# Fitting a nanobody to a ribonuclease P protein

A glutamate sits among arginines on one helix of the ribonuclease P protein component from a Flavobacteriaceae bacterium. That helix and its surroundings form the site for a 119-residue nanobody. All structures and outcomes here come from computational prediction and assessment of the interface, not from measurement.

Target: MSVILSSNNKLKSAKTIDLLFSKGKYLKVPGFSLVYLKQQKKNPCGLCVGFSVGKKNQALAVNRNKTKRLMRESFRLCSGAVLNSKKTYYNLMFLCLESNPPSFSVVSDKIKSLLLSFAEAIKND

Starting nanobody: QVQLVESGGGLVQAGGSLRLSCTASGRTSDIFLRAWFRQAPGKEREFLATVSLDDGSTYYMDSVKGRFTISRDKGKNTVYLQMDSLKPEDTAVYYCTASEEDSDDGLYWGQGTQVTVSS

The two are predicted to dock like this:
């Protein structure tokens, strides 16, 4: 069962997350972004992925958690097909900039689009 | 703990139709997404379609959009995959999945059901 995100692929370190936002490269589609950075030391699990919604965008924590859950599951479902099971050593953060939780179908489309752009951006690494 | 059982697979001629079913049992109260994958011989598992149990919205990968329809019967904890205009390329084992709220451990998977499309 290849390239399905597990708990071992979560971004966990505040230091790593700070570096990702300060030095990472951004890919954007309307209402969503992906910031990514090549790992300096390769994590044995390959990808480390996080999902974020800013308080300025969605003030209620229940809404932010719902949106993050939708992004996480969209990534889990779509990532294998897009990344072709290739192990990659990147830190990723998906960002939702919408003011209300989008529908699952909108989230899935945006996550797939960002993943396709990411795969294209890193194909020569 | 959630158990998923697929049914409805079989042999069908190209251009034909099949309807797959997947029934969930066990502790299903925290399941918020149901989905279908398939795996052809020698290939990676391929995500096909999903339905949100929270709002009913659906999402389809381009390979099946317009030909396959995911639907659900909430009262029976059952999701369906209606497959129309079947092609030999659709030959695969089809798996249903369930996504649990706040789970980091991935998806629940069924055992799979074989679909074979003859030319």
């Amino acid at each position: 069962m290849s390239v399905i995100l597990s708990s071992n692929n979560k971004l966990k370190s505040a230091k790593t997350i700070d570096l990702l936002f300060s030095k990472g490269k951004y890919l954007k589609v309307p209402g969503f972004s992906l910031v990514y950075l090549k790992q300096q030391k390769k994590n044995p699990c390959g990808l480390c992925v996080g999902f974020s919604v800013g308080k300025k965008n969605q003030a209620l924590a229940v809404n932010r958690n719902k949106t993050k859950r939708l992004m996480r599951e969209s990534f889990r479902l779509c990532s294998g097909a897009v990344l072709n099971s290739k192990k990659t050593y990147y830190n990723l953060m998906f960002l939702c900039l919408e003011s209300n939780p989008p529908s699952f179908s909108v989230v899935s489309d945006k996550i797939k689009s960002l993943l396709l752009s990411f795969a294209e951006a890193i194909k020569n690494d | 703990q959630v158990q998923l059982v697929e049914s409805g697979g079989g042999l069908v001629q190209a251009g034909g139709s099949l309807r797959l079913s997947c029934t969930a049992s066990g502790r299903t109260s925290d399941i918020f997404l149901r989905a279908w994958f398939r795996q052809a011989p020698g290939k990676e598992r391929e995500f096909l379609a999903t339905v949100s149990l929270d709002d009913g919205s659906t999402y389809y990968m381009d390979s099946v959009k317009g030909r396959f329809t995911i639907s659900r019967d909430k009262g029976k904890n059952t999701v369906y995959l209606q497959m129309d205009s079947l092609k030999p390329e659709d030959t695969a084992v089809y798996y249903c999945t369930a996504s649990e709220e706040d789970s980091d451990d991935g998806l629940y998977w069924g055992q799979g059901t074989q679909v074979t499309v003859s030319s």

Numbering is sequential along each chain, with no antibody scheme. Each step mutates the current lead, initially the starting nanobody, and is compared with it.

## Step 1

CDR2's Ser52 touches target Phe104, CDR3's Leu107 meets target Arg76, and CDR3's Asp102 has no steady partner. What does S52W/D102T/L107F do?

Result: The predicted effect is strongly negative, and the mutations are dropped. No reliable complex emerges. The aromatic rings may crowd the interface, but no mutation is isolated.

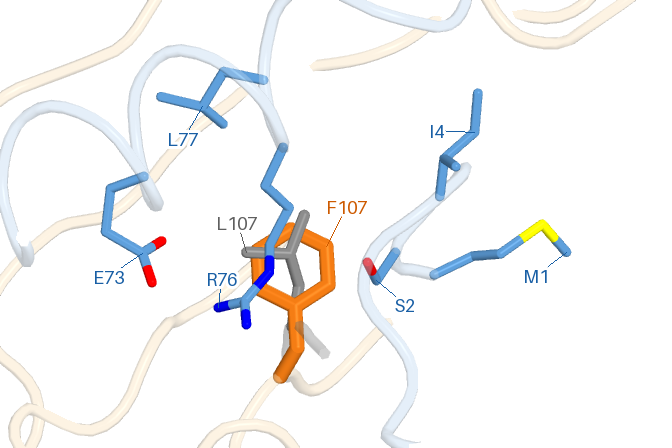
L107F near target Glu73, Arg76 and Leu77, with the old side chain gray, the new one orange and target residues blue. Throughout, dashed lines are the polar contacts of just the one model drawn; some don't hold up in repeat predictions, and the text doesn't count them.

## Step 2

CDR1's Phe32 lies against target Arg69 and Glu73. In CDR2, Ser52 touches target Phe104, while Asp55 grazes target Ser103 and Phe104. How does F32M/S52D/D55L fare?

Result: It is a far poorer predicted binder and is discarded. Its placement is uncertain. Losing a flat ring or putting charge beside a hydrophobic residue could each contribute.

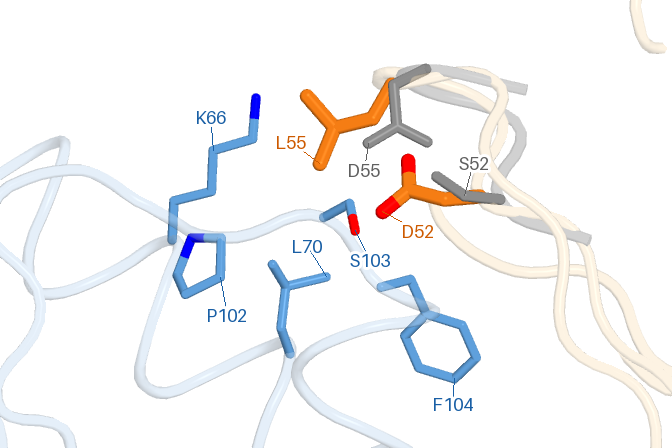
D55L and S52D near target Leu70, Ser103 and Phe104.

## Step 3

In CDR3, Ser103 makes a backbone hydrogen bond with target Arg76, and Asp104 forms a salt bridge with target Lys10. What follows from S103N/D104E?

Result: This better predicted binder becomes the current lead. Both interactions survive, Glu104 adds contact with target Arg72 and a backbone hydrogen bond with Arg76, and the binder's Phe32 reaches target Leu70. A longer acid may suit this basic patch, although Asn103 could also be responsible.

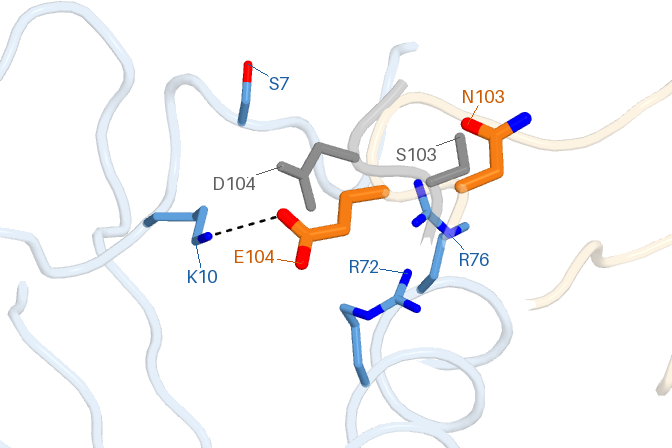
D104E and S103N near target Lys10, Arg72 and Arg76.

## Step 4

Glu100 in CDR3 has no consistent target contact. Does shortening it with E100D matter?

Result: The predicted effect is neutral, so the current lead stands. Asp100 also lacks a partner and keeps the charge, which probably explains the tie.

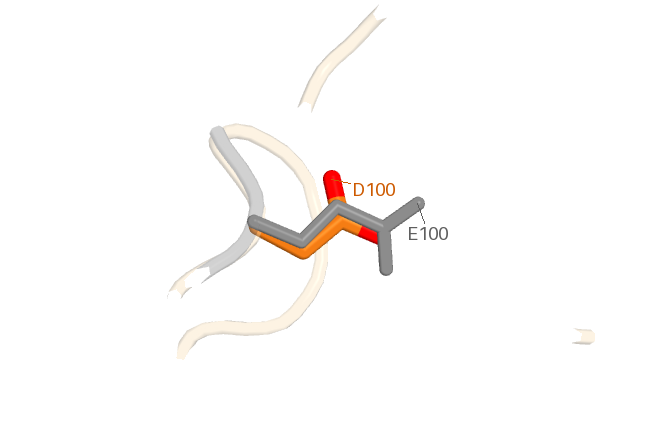
E100D, with no target residue close enough to draw.

## Step 5

CDR2's Ser57 hydrogen-bonds to the backbone of target Ser105. In CDR3, Asp102 brushes target Arg69, and Asn103 has a backbone hydrogen bond with target Arg76. What about S57A/D102Y/N103D?

Result: The variant is a much poorer predicted binder and is set aside. The model cannot place it confidently. Alanine lacks serine's hydrogen-bonding hydroxyl, but either CDR3 mutation might matter as much.

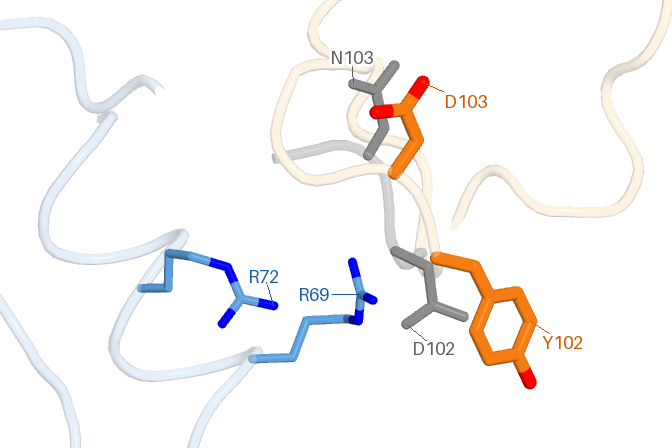
D102Y and N103D near target Arg69 and Arg72.

## Step 6

CDR2's Tyr59 rests on target Ser108, Asp109 and Lys112, while CDR3's Glu104 engages target Lys10, Arg72 and Arg76. How does Y59W/E104H compare?

Result: A large negative predicted effect rules it out. No dependable arrangement is found. Histidine cannot replace an acid's attraction to lysine, and tryptophan may fit the target helix badly.

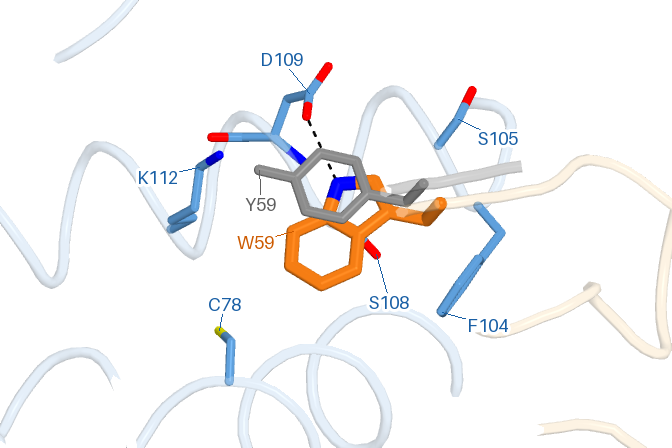
Y59W near target Ser108, Asp109 and Lys112.

## Step 7

CDR3's Ser99 touches and hydrogen-bonds to target Glu73, and the binder's Glu104 pairs with target Lys10. What happens with S99R/E104Y?

Result: The current lead stays, as this is a far poorer predicted binder. Its position on the target is unresolved. Arginine could in principle pair with Glu73, but may be too large or be repelled by neighbouring arginines. The acid at binder position 104 is also gone.

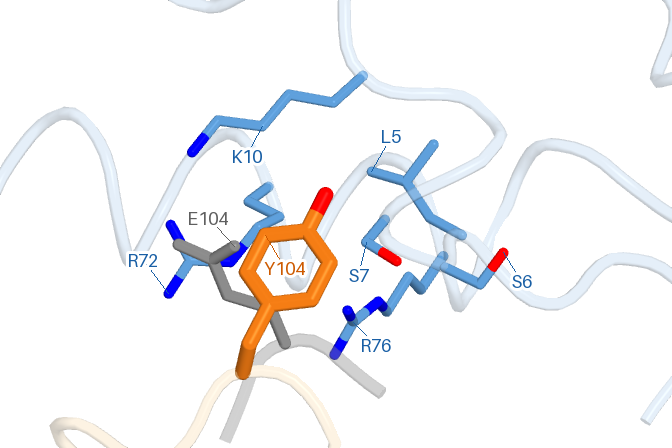
E104Y near target Lys10, Arg72 and Arg76.

## Step 8

CDR2's Asp54, paired with target Arg69 at the start, has no steady contact in the current lead. What does D54E change?

Result: The predicted effect is positive, and the variant becomes the current lead. Glu54 forms a salt bridge with Arg69, probably because its extra methylene brings the charge within reach.

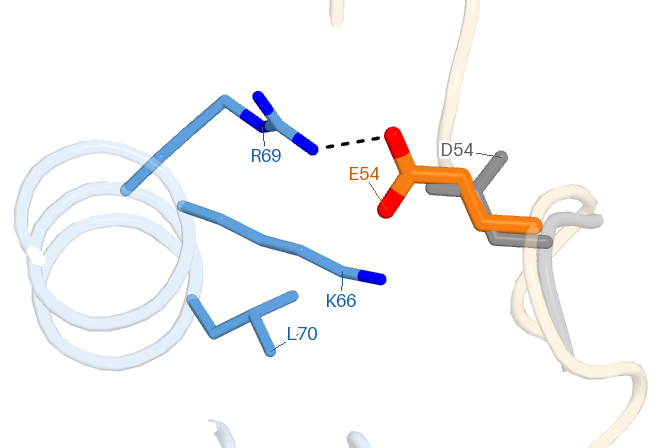
D54E near target Lys66, Arg69 and Leu70.

## Step 9

CDR3's Glu101 lies along target Arg69. What is the effect of E101D?

Result: It is about as good a predicted binder and is not kept. Asp101 trades that packing for a salt bridge with the same arginine, apparently an even exchange.

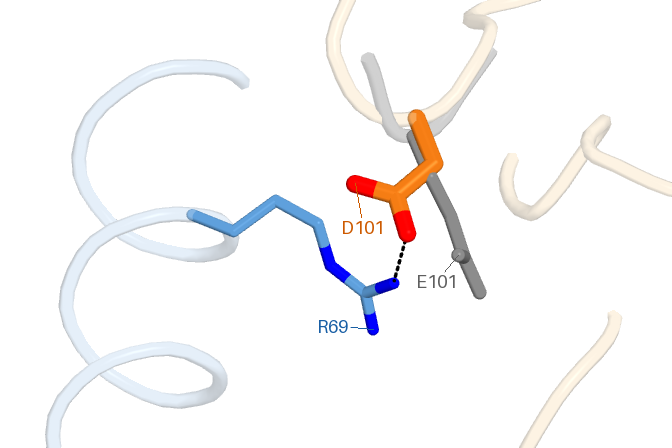
E101D beside target Arg69.

## Step 10

CDR2's Thr58 only skims target Ser105. How does T58V, which swaps a hydroxyl for a methyl, perform?

Result: The predicted effect is negligible, and threonine stays. Valine has a similar shape and the same marginal contact, suggesting that the hydroxyl contributes little.

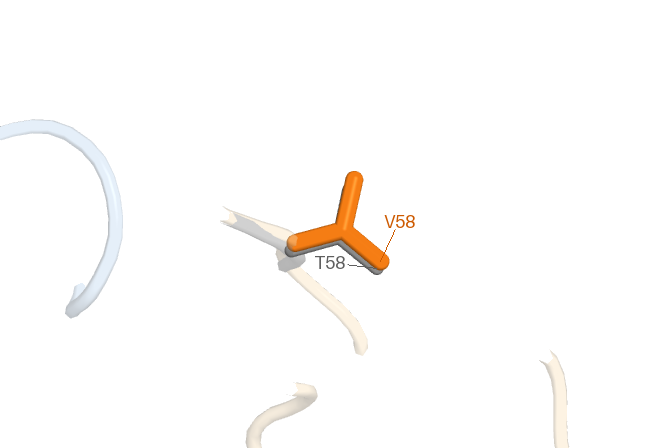
T58V, with no target residue near enough to show.

## Step 11

The binder's Ser99 still hydrogen-bonds to target Glu73. What does S99I do on its own?

Result: This single mutation makes a far poorer predicted binder and is rejected. No trustworthy complex is predicted. Isoleucine likely crowds the target's carboxylate while offering it no side-chain hydrogen bond.

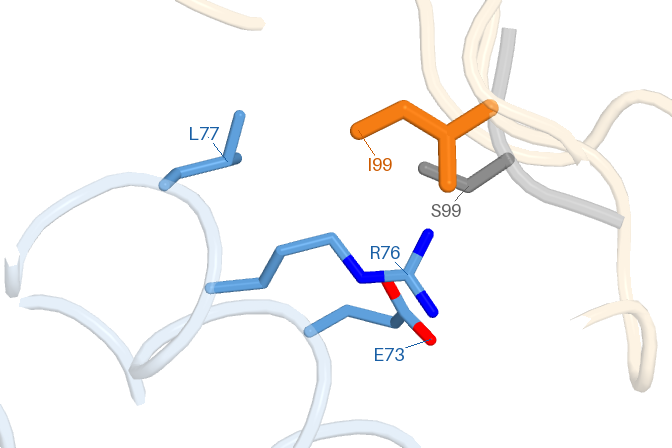
S99I near target Glu73, Arg76 and Leu77.

## Step 12

Neither CDR1's Asp30 nor CDR3's Glu100 has a steady target partner. What comes of D30S/E100D?

Result: The pair gives a better predicted binder, which becomes the current lead. Neither new residue makes a steady contact, but the binder's Asp105 exchanges a hydrogen bond with target Ser7 for a salt bridge with target Lys10. E100D was neutral in an earlier lead, hinting at D30S or the combination. The contacts do not explain how either acts.

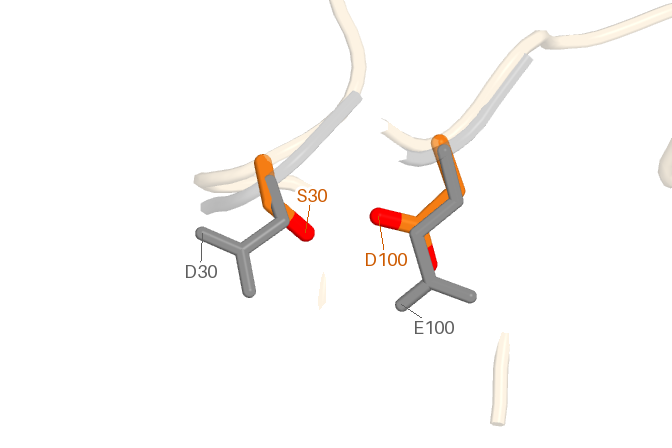
D30S and E100D, with no target residue in drawing range.

## Step 13

The binder's Phe32 covers target Arg69, Leu70 and Glu73, and its Ser99 hydrogen-bonds to that glutamate. How does F32G/S99D turn out?

Result: The predicted effect is sharply negative, so neither mutation is kept. The model finds no convincing fit. Glycine removes the ring's packing surface, and aspartate probably repels Glu73.

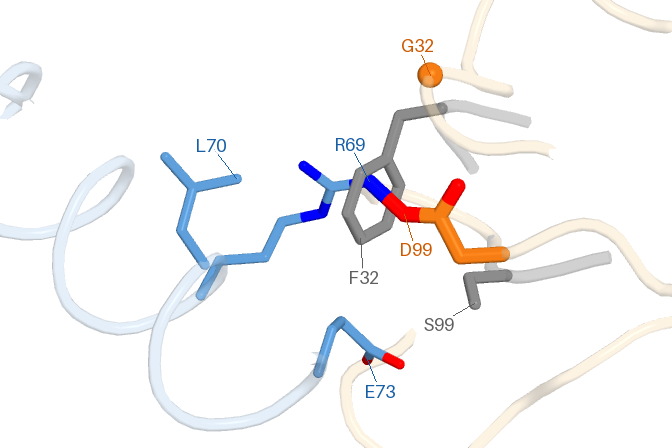
S99D and F32G near target Arg69, Leu70 and Glu73.

## Step 14

The binder's Tyr59 spans target Ser108, Asp109 and Lys112, Ser99 meets target Glu73, and CDR3's Gly106 grazes target Arg76. What does Y59S/S99P/G106F bring?

Result: It is a much poorer predicted binder and goes no further. The docking is unreliable. Lost aromatic packing, a lost hydroxyl and a distorted CDR3 are all plausible causes.

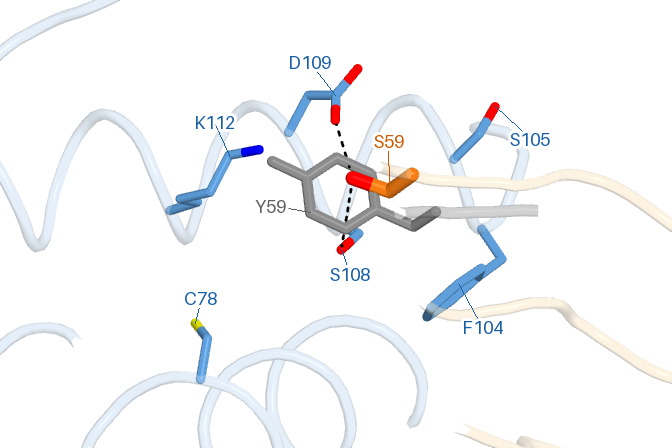
Y59S near target Ser108, Asp109 and Lys112.

## Step 15

In CDR3, Asp105 pairs with target Lys10, and Gly106 lightly touches target Arg76. What is the outcome of D105N/G106P?

Result: With a strongly negative predicted effect, it leaves the current lead in place. No clear binding mode appears. Asparagine removes the salt bridge's negative charge, and proline may forbid a bend that glycine allows.

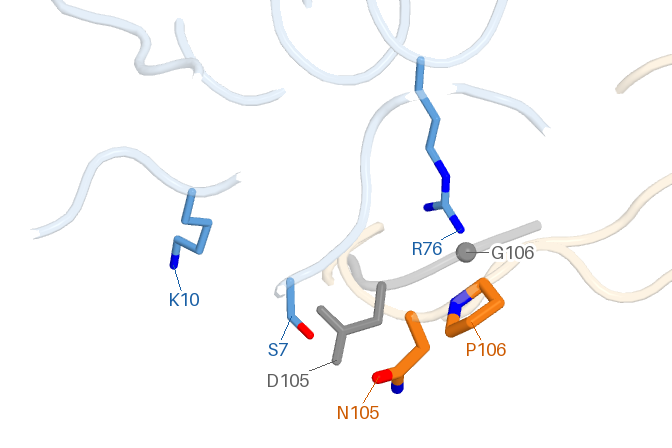
D105N and G106P near target Ser7, Lys10 and Arg76.

## Step 16

In CDR1, Leu33 contacts target Glu73 and Phe104, while Arg34 has no steady partner. CDR3's Glu101 lies against target Arg69 in a salt bridge. How does L33I/R34M/E101W fare?

Result: A better predicted binder emerges and becomes the current lead. Ile33 keeps leucine's contacts, and Met34 remains unpartnered. Trp101 lies against target Lys66 and Arg69, with a backbone hydrogen bond to the latter.

Elsewhere in the binder, Ala35 reaches target Leu77, Ser57 hydrogen-bonds to the backbone of target Phe104, and Tyr59 hydrogen-bonds to target Asp109, while Glu54 loses its salt bridge. An indole suits the long side chains of lysine and arginine, and removing Arg34 may ease repulsion from this basic site, but the credit cannot be divided.

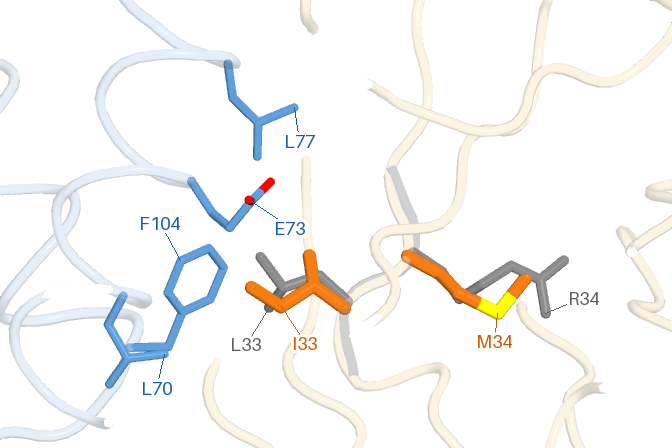
L33I and R34M near target Glu73, Leu77 and Phe104.

## Step 17

The binder's Ser99 retains its hydrogen bond with target Glu73. What happens when S99G removes the side chain?

Result: The predicted effect is large and negative, so serine stays. Gly99 makes no steady contact. The binder's Phe32 gains target Leu70 and Glu54 pairs with target Lys66, but Ala35 loses target Leu77 and Ser57 loses its bond to target Phe104. Since glycine cannot crowd anything, serine's hydroxyl itself probably matters, though added flexibility may also hurt.

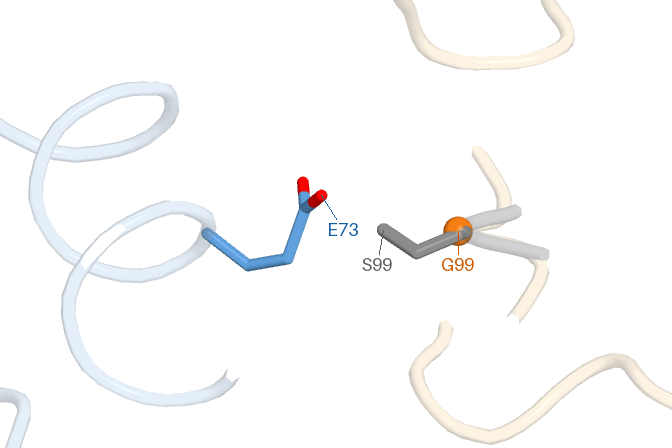
S99G beside target Glu73.

## Step 18

In CDR3, Asp100 now makes a backbone hydrogen bond with target Arg69. Glu104 pairs with target Lys10 and contacts Arg69, Arg72 and Arg76. What does D100E/E104D do?

Result: It is a comparable predicted binder and is not adopted. Both residues keep their contacts, and Asp104 adds a salt bridge with Arg72. The binder's Thr58, Asp105 and Leu107 gain contacts with target Ser105, Ser7 and Leu77 respectively, while Tyr59 loses its hydrogen bond to target Asp109. Either acid length appears workable here.

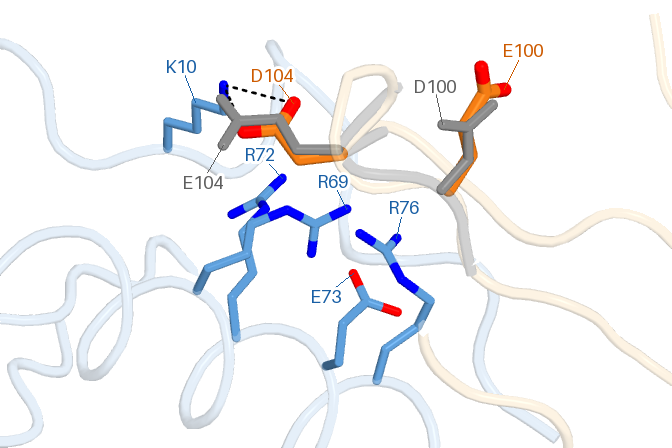
E104D and D100E near target Lys10, Arg69, Arg72 and Arg76.

## The final design

The best design comes from step 16 and carries D30S/L33I/R34M/D54E/E100D/E101W/S103N/D104E. It is a far better predicted binder than the start, with a confidently modelled interface.

Final nanobody: QVQLVESGGGLVQAGGSLRLSCTASGRTSSIFIMAWFRQAPGKEREFLATVSLEDGSTYYMDSVKGRFTISRDKGKNTVYLQMDSLKPEDTAVYYCTASDWDNEDGLYWGQGTQVTVSS

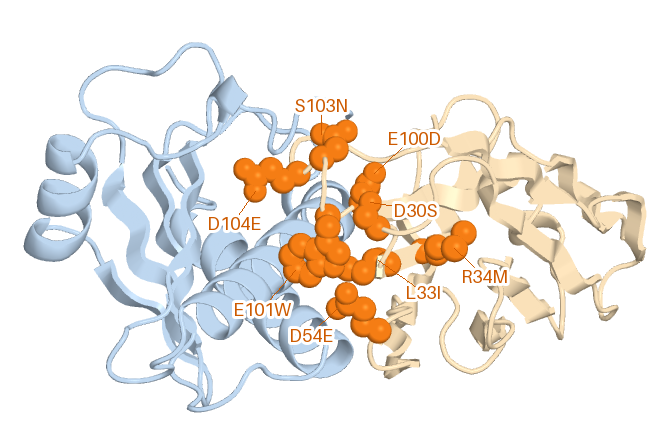
The final complex, with the target pale blue, the binder pale orange and side chains that differ from the start as orange spheres.

## What this target wants

The predictions favor a small hydrogen-bonding side chain facing target Glu73. Serine at binder position 99 has the clearest support, since isoleucine and glycine each give a large predicted loss on their own.

Target Lys10 and Arg72 favor acids at binder positions 104 and 105, with either aspartate or glutamate at 104. Target Lys66 and Arg69 accommodate tryptophan at binder position 101, although its benefit is never isolated.

Target Leu77 and Phe104 form a hydrophobic patch, covered mainly by the binder's Ile33, Ala35, Phe37, Phe47 and Thr50, with Ser52 alongside. The binder's Phe32 rests on target Arg69 and Glu73, Ser57 hydrogen-bonds to the target backbone, Tyr59 lies along the helix at target Asp109, and Asp62 pairs with target Lys112.

Above all, the predictions argue against replacing the binder's Ser99. More tentatively, because the evidence comes from combined mutations, they disfavor neutralizing its acids at 104 and 105, replacing Phe32, Tyr59 or Gly106, and putting bulk or charge at position 52.